Q: The target is the S4 domain-containing protein YaaA from the Terrabacteria group, possibly just one domain of it: MKEIRIKTEYITLGQFLKFISIIGSGSDAKLFLENEEVYVNDEKEDRRGRKLYPNYIIRVLDEEYKVV

The starting binder is a nanobody: QVQLVESGGGLVRTGGSLRLSCAASGSSFSFLITKWYRQAPGLQREWIATIFSGGRVKYASSVEGRFTGSRENEETVYLYLNNLEPEDTAVYYCEVLISNTRQMYWGQGTQVTVSS

Modelled complex:
């Protein structure tokens, strides 16, 4: 499990996907989420605006990430 | 219309290397998700790698460690094939989800032949 450190109260799922180098532009997040399954705290999530707080677990591309 | 063209195939000896490319004809296209497949005669098409626009790459276990995918720019990706074996002989295809059109496209394939 890889830890993703944030300096803000939260980041959005779209920002997260760009931060971990899955998408190259925030504008691509919606199309990506329509084509790949992403889970936030074990629930399927397709909204790029989903807020991710510390201790959240994100699963994408068969990898798990923890926001810290 | 968007046309995808795979290139870089050819004949190579066991242990050799090739660089495949997948590029769109025309201009102003952005590849979001590029998948590489291969198909040997008489077999089903096999997924081998996925390259994401942010640079992340996933590999099938059959090629991990030998093949490397990379994104050259928004409309061109490469697949580096190293330490090739005769079992890698196949037609290699790219399938691309293009951000601009929001549609999936296939190329016509490039032949890779590995001799012993």
């Amino acid at each position: 499990m890889k830890e993703i450190r944030i300096k803000t109260e939260y980041i959005t799922l779209g920002q997260f996907l760009k931060f971990i180098s899955i998408i190259g532009s925030g504008s691509d997040a919606k199309l990506f989420l329509e084509n790949e399954e992403v889970y936030v705290n074990d629930e399927k999530e397709d909204r790029r605006g989903r807020k991710l707080y510390p201790n959240y677990i994100i699963r994408v591309l068969d990898e798990e990430y923890k926001v810290v | 219309q968007v046309q995808l063209v795979e290139s870089g195939g050819g004949l190579v000896r066991t242990g050799g290397s090739l660089r495949l490319s997948c590029a769109a004809s025309g201009s102003s296209f952005s590849f979001l998700i590029t998948k590489w497949y291969r198909q040997a005669p008489g077999l089903q098409r096999e997924w081998i790698a996925t390259i994401f626009s942010g640079g992340r790459v996933k590999y099938a276990s059959s090629v991990e460690g030998r093949f490397t995918g990379s994104r050259e720019n928004e409309e061109t990706v490469y697949l580096y094939l190293n330490n090739l074996e005769p079992e890698d002989t196949a037609v290699y295809y790219c399938e691309v989800l293009i951000s601009n059109t929001r549609q999936m496209y296939w190329g016509q394939g490039t032949q890779v032949t590995v001799s012993s």

How does it sit?

A: All structures and binding changes here are computed, with none confirmed by measurement. Numbering runs sequentially along each chain, without an antibody scheme.

The binder's CDR2 hydrogen-bonds to the target backbone between I20 and G24 through S53, G54, G55 and R56. Binder F52 rests on target I22, F32 and L61, while R56 and K58 pair with target E63 and D62. Binder L32 in CDR1, and L97, S99 and R102 in CDR3, meet the target helix spanning D28 to N35. This design begins as the current lead.

Q: Would L32P disrupt binding to the target?

A: Yes, predicted binding is severely disrupted. The leucine lies against target D28, L31 and F32, and with proline no reliable pose emerges. Proline probably removes that packing and constrains CDR1.

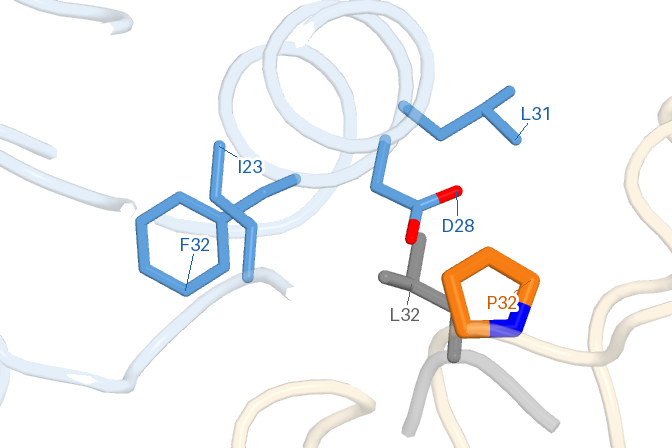
L32P beside target I23, D28, L31 and F32, with the old side chain gray, the new one orange and target residues blue. These views use one predicted model apiece and draw its polar contacts as dashes; the text follows the consensus of the predictions, so the two can differ.

Q: Does I98W leave the binder's affinity intact?

A: No, predicted affinity drops sharply. Either side chain at this CDR3 position only grazes target L31, but binder L32 loses its packing on target F32 and binder S99 its hydrogen bond to target D28. The bulky ring may unsettle the surrounding loops.

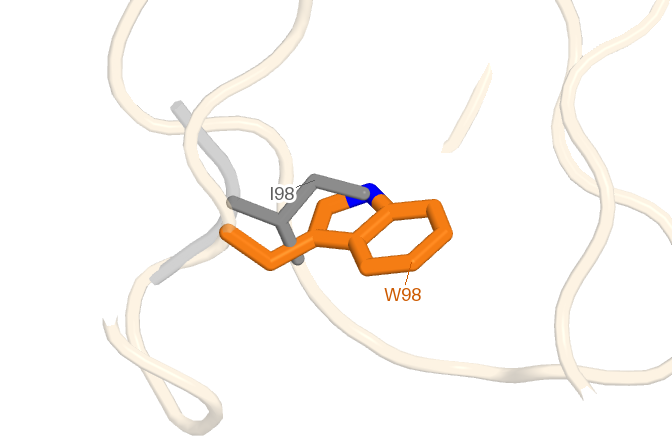
I98W, with no target residue close enough to draw.

Q: If I33L were adopted, would it be worth keeping?

A: No, modelled binding declines. This CDR1 isoleucine brushes target F32, N35 and E36, and leucine brushes just F32 and E36. So small a contact change doesn't explain the result.

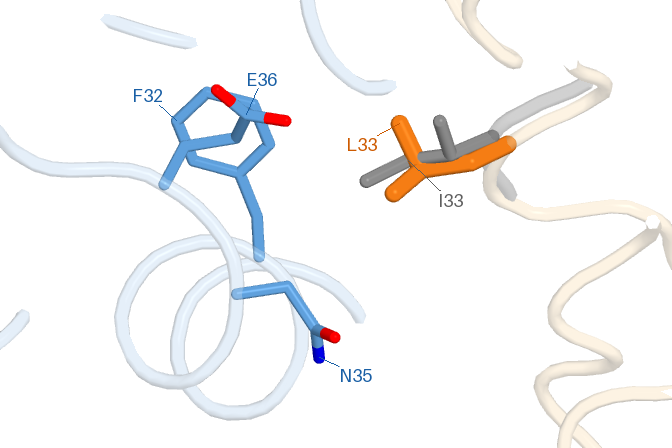
I33L with target F32, N35 and E36.

Q: What is the expected outcome of L97P relative to the current lead?

A: Binding is likely much impaired. The CDR3 leucine packs against target L31 and N35, whereas the proline variant has no dependable placement. Proline lacks both leucine's reach and a backbone NH, so packing and loop shape may both suffer.

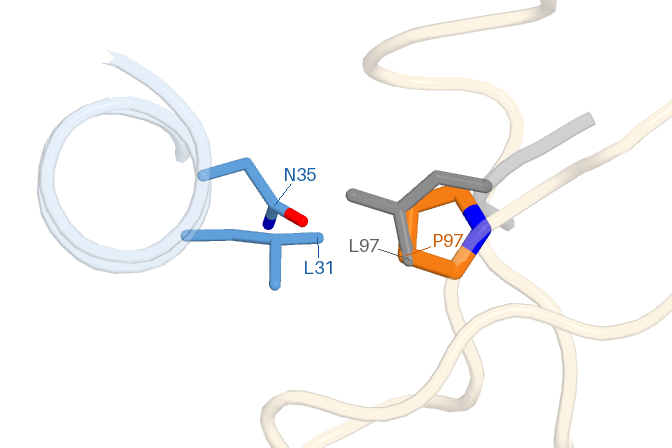
L97P with target L31 and N35.

Q: G54H: good idea or bad idea for binding?

A: Bad idea; predicted binding falls steeply. The glycine makes a backbone-to-backbone hydrogen bond with target I22, and histidine leaves the pose uncertain. There may be no room for a ring where the chains run so close.

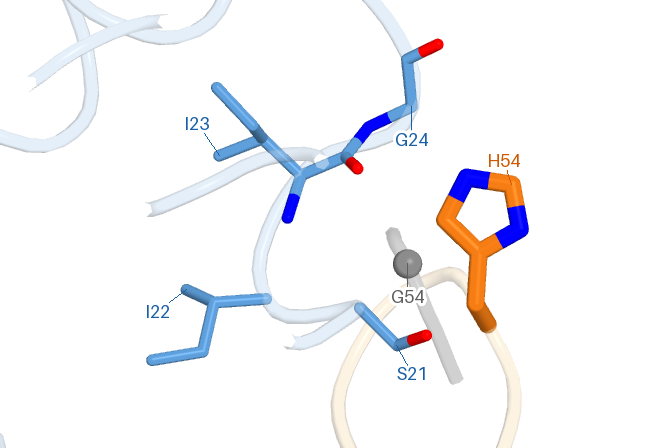
G54H with target S21, I22, I23 and G24.

Q: Is G54L an upgrade over the current lead?

A: No, it's a large predicted downgrade. Leucine might seem suited to the nearby target isoleucines, yet glycine's backbone bond gives way to no credible pose. Hydrophobicity apparently cannot make up for the intrusion.

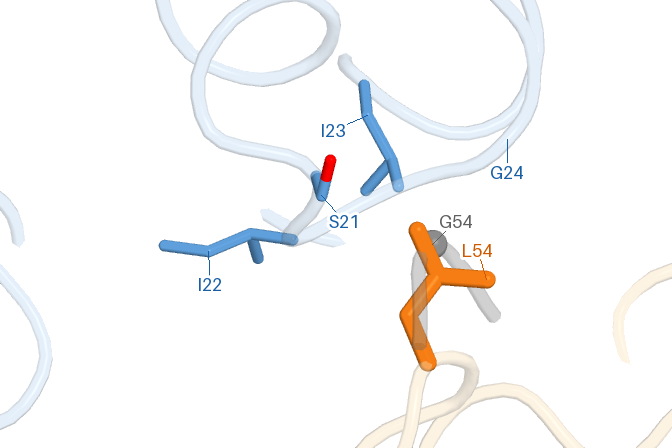
G54L with target S21, I22, I23 and G24.

Q: Would S99R disrupt binding?

A: Yes, predicted binding weakens. Serine's hydrogen bond to target D28 becomes packing and a salt bridge, and binder K35 pairs with target E36. However, binder L32 loses target F32 and binder S53 loses target G24. The longer side chain seems to cost more elsewhere than its charge earns.

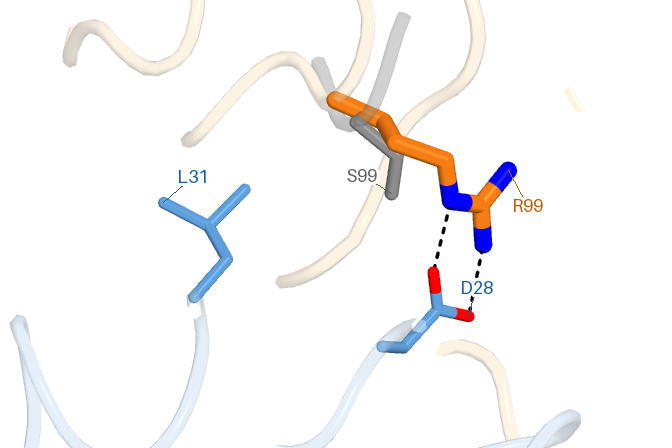
S99R with target D28 and L31.

Q: Does F52Y leave affinity intact?

A: Predicted affinity actually increases. The ring still packs on target I22, F32 and L61, and now also meets and hydrogen-bonds to target E36, although binder K58 loses its packing on target L61. Tyrosine's hydroxyl plausibly suits a hydrophobic patch with an acidic rim. The F52Y variant becomes the current lead.

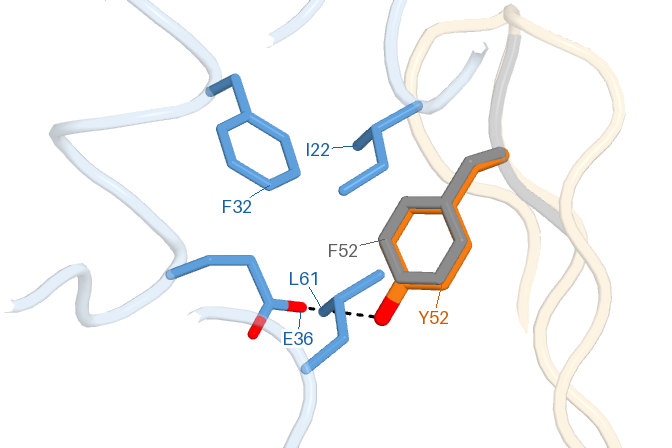
F52Y with target I22, F32, E36 and L61.

Q: If Y52R were adopted, would it be worth keeping?

A: No, computed binding declines greatly. Arginine keeps target I22 but abandons F32, E36 and L61, bonding instead with E63, Y65 and the I20 backbone. The pose shifts, and despite some new contacts, binder S53 and G54 lose their bonds to the target backbone. An aromatic ring appears to hold the binder in register.

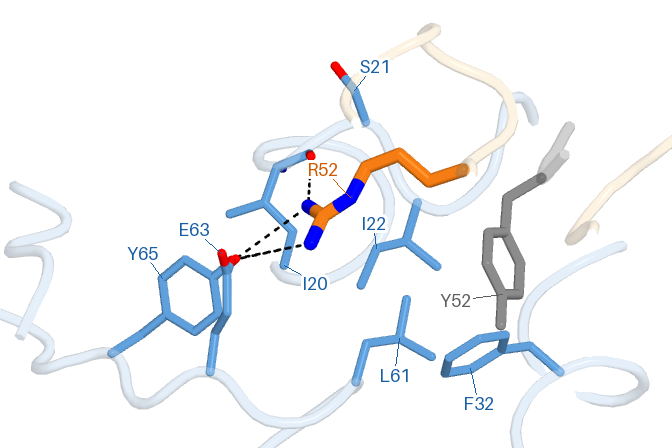
Y52R with target I20, S21, I22, F32, L61, E63 and Y65.

Q: What is the expected outcome of M104W?

A: Binding is likely improved. This CDR3 methionine has no consistent target contact, whereas tryptophan packs against and hydrogen-bonds to target N35. Binder K58 also regains target L61. The broad indole, with its NH donor, seems to extend the interface along the helix. The current lead is now F52Y/M104W.

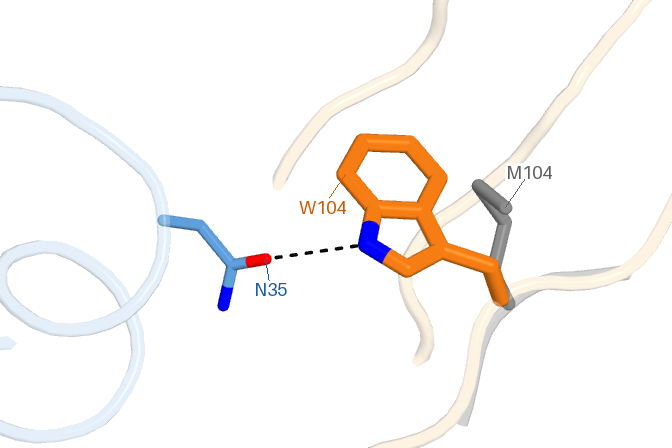
M104W with target N35.

Q: S99Y: good idea or bad idea?

A: Bad idea; modelled binding drops. Serine's bond to target D28 is lost, and tyrosine merely skims target S27, D28 and L31. Bonds gained from binder S53 to target D28 and binder G55 to target S21 don't compensate. Taken with S99R, this suggests the site prefers a small side chain.

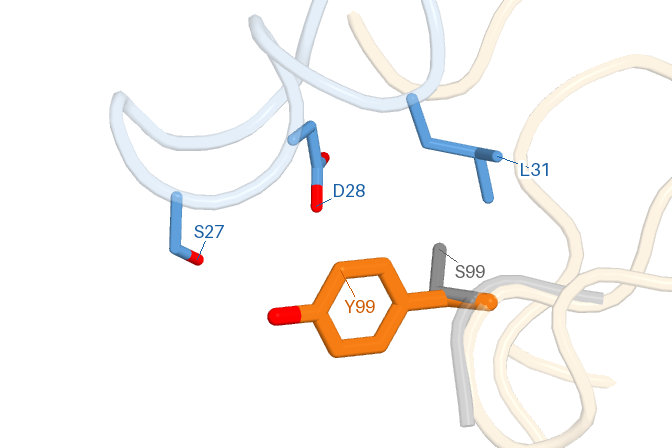
S99Y with target S27, D28 and L31.

Q: Is K58A an upgrade?

A: No, it's a predicted downgrade. Lysine lies on target L61 and forms a salt bridge with D62. Without it the binder sits differently, leaving alanine faintly touching target L31 and N35. The long, charged side chain probably helps orient the binder.

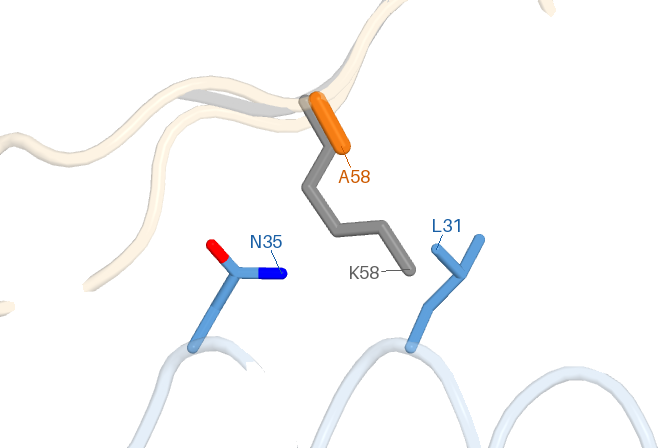
K58A with target L31 and N35, the old binder laid onto the new pose.

Q: Would G54R disrupt binding?

A: Yes, severely, by prediction. Arginine packs on target S21, I22 and I23, but glycine's backbone bond is gone. Binder Y52 also loses target I22, and binder S53 its bond to target G24. The side chain seems to pry CDR2 from its seat.

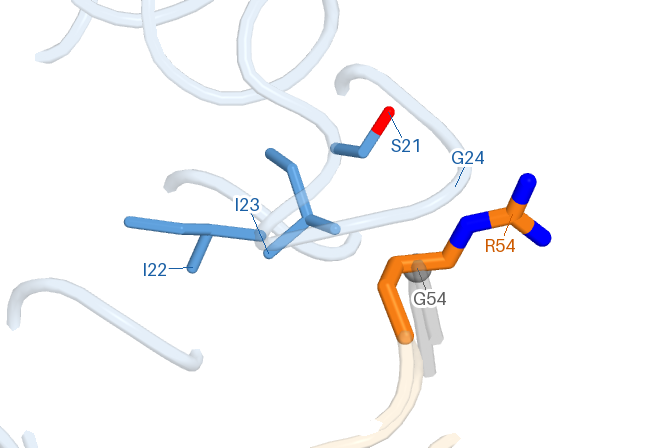
G54R with target S21, I22, I23 and G24.

Q: Does S53F leave affinity intact?

A: No, expected affinity drops. Phenylalanine trades serine's hydrogen bond to the target G24 backbone for packing on target I22, I23 and G24. Binder G54 switches its bond from target I22 to S21, and binder Y52 and R56 come off I22. The added bulk appears to push the loop out of register.

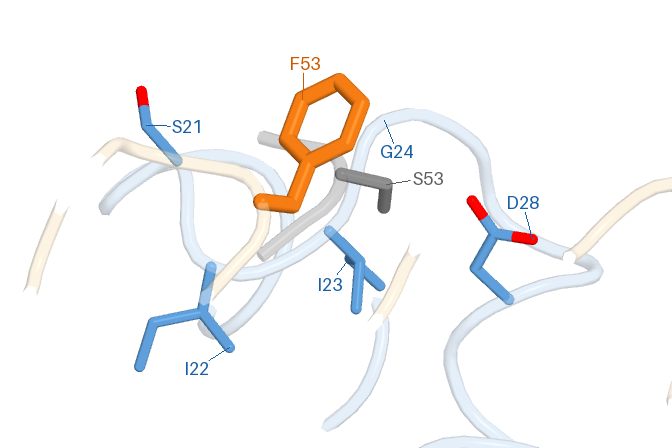
S53F with target S21, I22, I23, G24 and D28.

Q: If G54T were adopted, would it be worth keeping?

A: No, predicted binding is far weaker. Threonine packs on target S21 and I23 and bonds to the S21 backbone, replacing glycine's bond to I22. Binder L32, Y52 and S53 lose contacts, and binder R56 nears the like-charged target K2. Even a modest side chain seems to displace the loop.

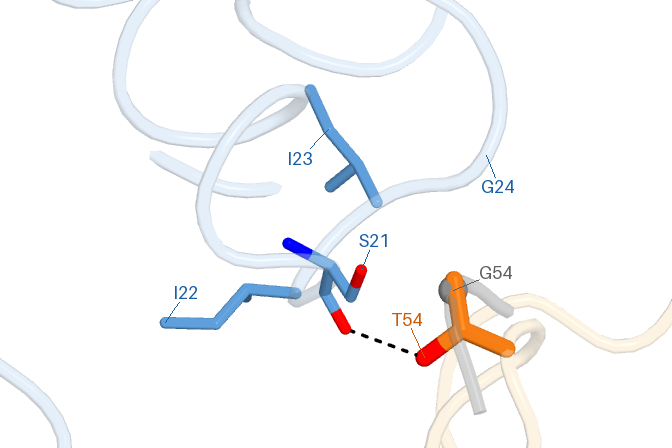
G54T with target S21, I22, I23 and G24.

Q: What is the expected outcome of G54N?

A: Binding is likely much impaired. Asparagine packs on target S21 and I22 without glycine's backbone bond. Binder S53 moves its bond from target G24 to I22, binder R56 moves from target I20 to L61, and binder Y52 leaves I22. Asparagine often replaces glycine in turns, so crowding may matter here as well as backbone shape.

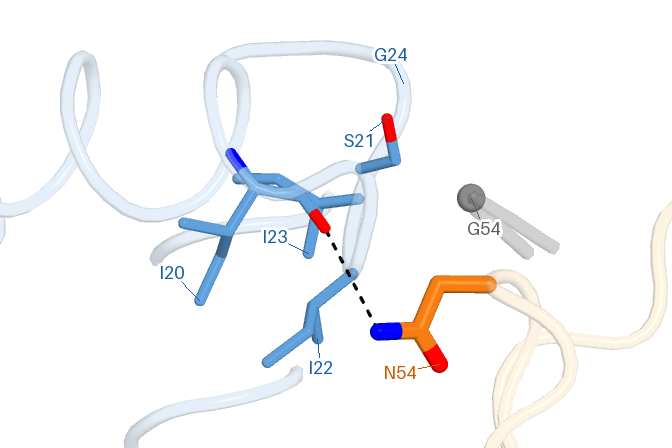
G54N with target I20, S21, I22, I23 and G24.

Q: K58R: good idea or bad idea?

A: Neither, really. Predicted binding holds about steady. Arginine keeps both the packing on target L61 and the salt bridge to D62, so either long, positive side chain seems to serve. The current lead retains lysine.

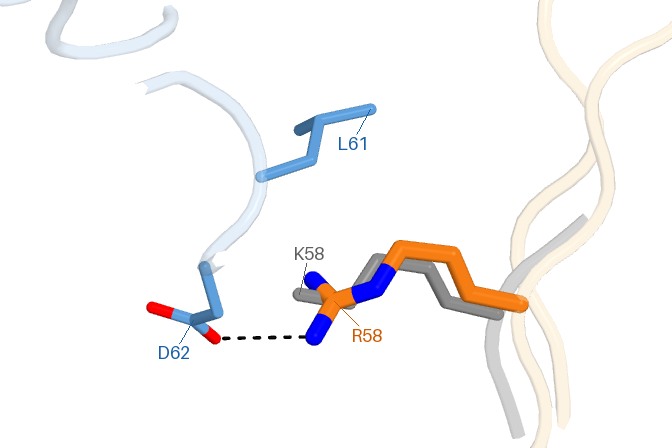
K58R with target L61 and D62.

Q: Is G54D an upgrade?

A: No, it's a large computed downgrade. Aspartate packs on target S21 and I22 in place of glycine's backbone bond. Binder S53 shifts from target G24 to I22, while binder L32 loses target F32 and Y52 loses I22. Since positive, neutral and negative replacements all fare badly, the likely problem is having a side chain at all.

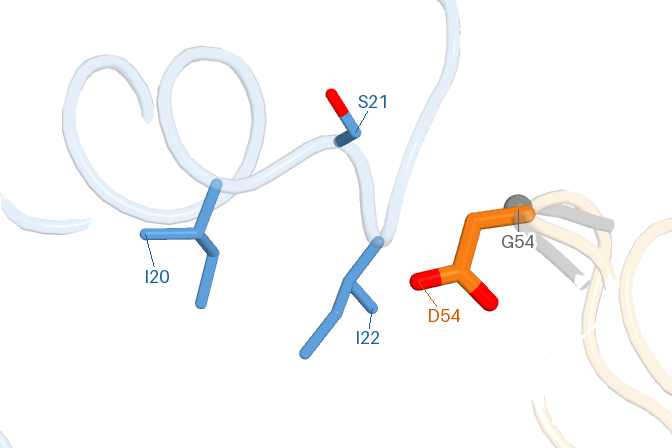
G54D with target I20, S21 and I22, the old binder laid onto the new pose.

Q: Which design comes out best overall?

A: F52Y/M104W, which has a confidently modelled interface and is predicted to bind far better than the start: QVQLVESGGGLVRTGGSLRLSCAASGSSFSFLITKWYRQAPGLQREWIATIYSGGRVKYASSVEGRFTGSRENEETVYLYLNNLEPEDTAVYYCEVLISNTRQWYWGQGTQVTVSS

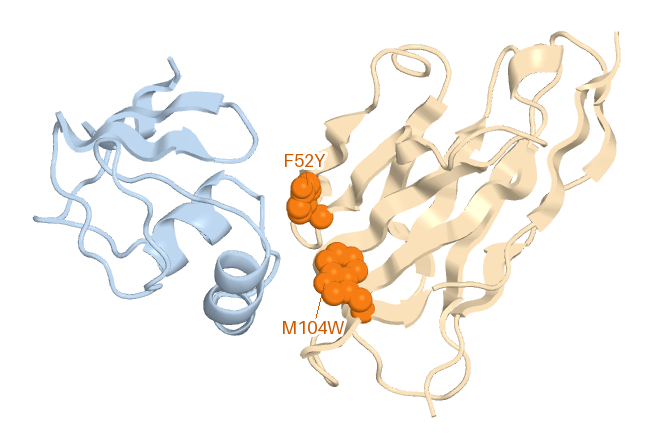
The whole final complex, with the target pale blue, the binder pale orange and side chains that differ from the start as orange spheres.

Q: What does this target want from a binder?

A: The predictions favor a CDR2 fitted closely to the target backbone from I20 to G24, with glycine at binder position 54 and a small hydrogen-bonding serine at 53. Position 52 suits an aromatic ring over target I22, F32 and L61, preferably tyrosine to reach E36. Binder R56 and a lysine or arginine at 58 complement the acidic target E63 and D62.

Along the target helix, they favor binder leucines at 32 and 97 against L31, serine at 99 for D28 and tryptophan at 104 for N35. Binder R102 pairs with target E34, though neither it nor R56 is varied here.

On the binder, they argue against any side chain at 54, bulk at 53 or 99, proline at 32 or 97, arginine at 52 and alanine at 58, and for keeping the isoleucines at 33 and 98. New contacts appear to help when the existing backbone bonds and hydrophobic core stay in place.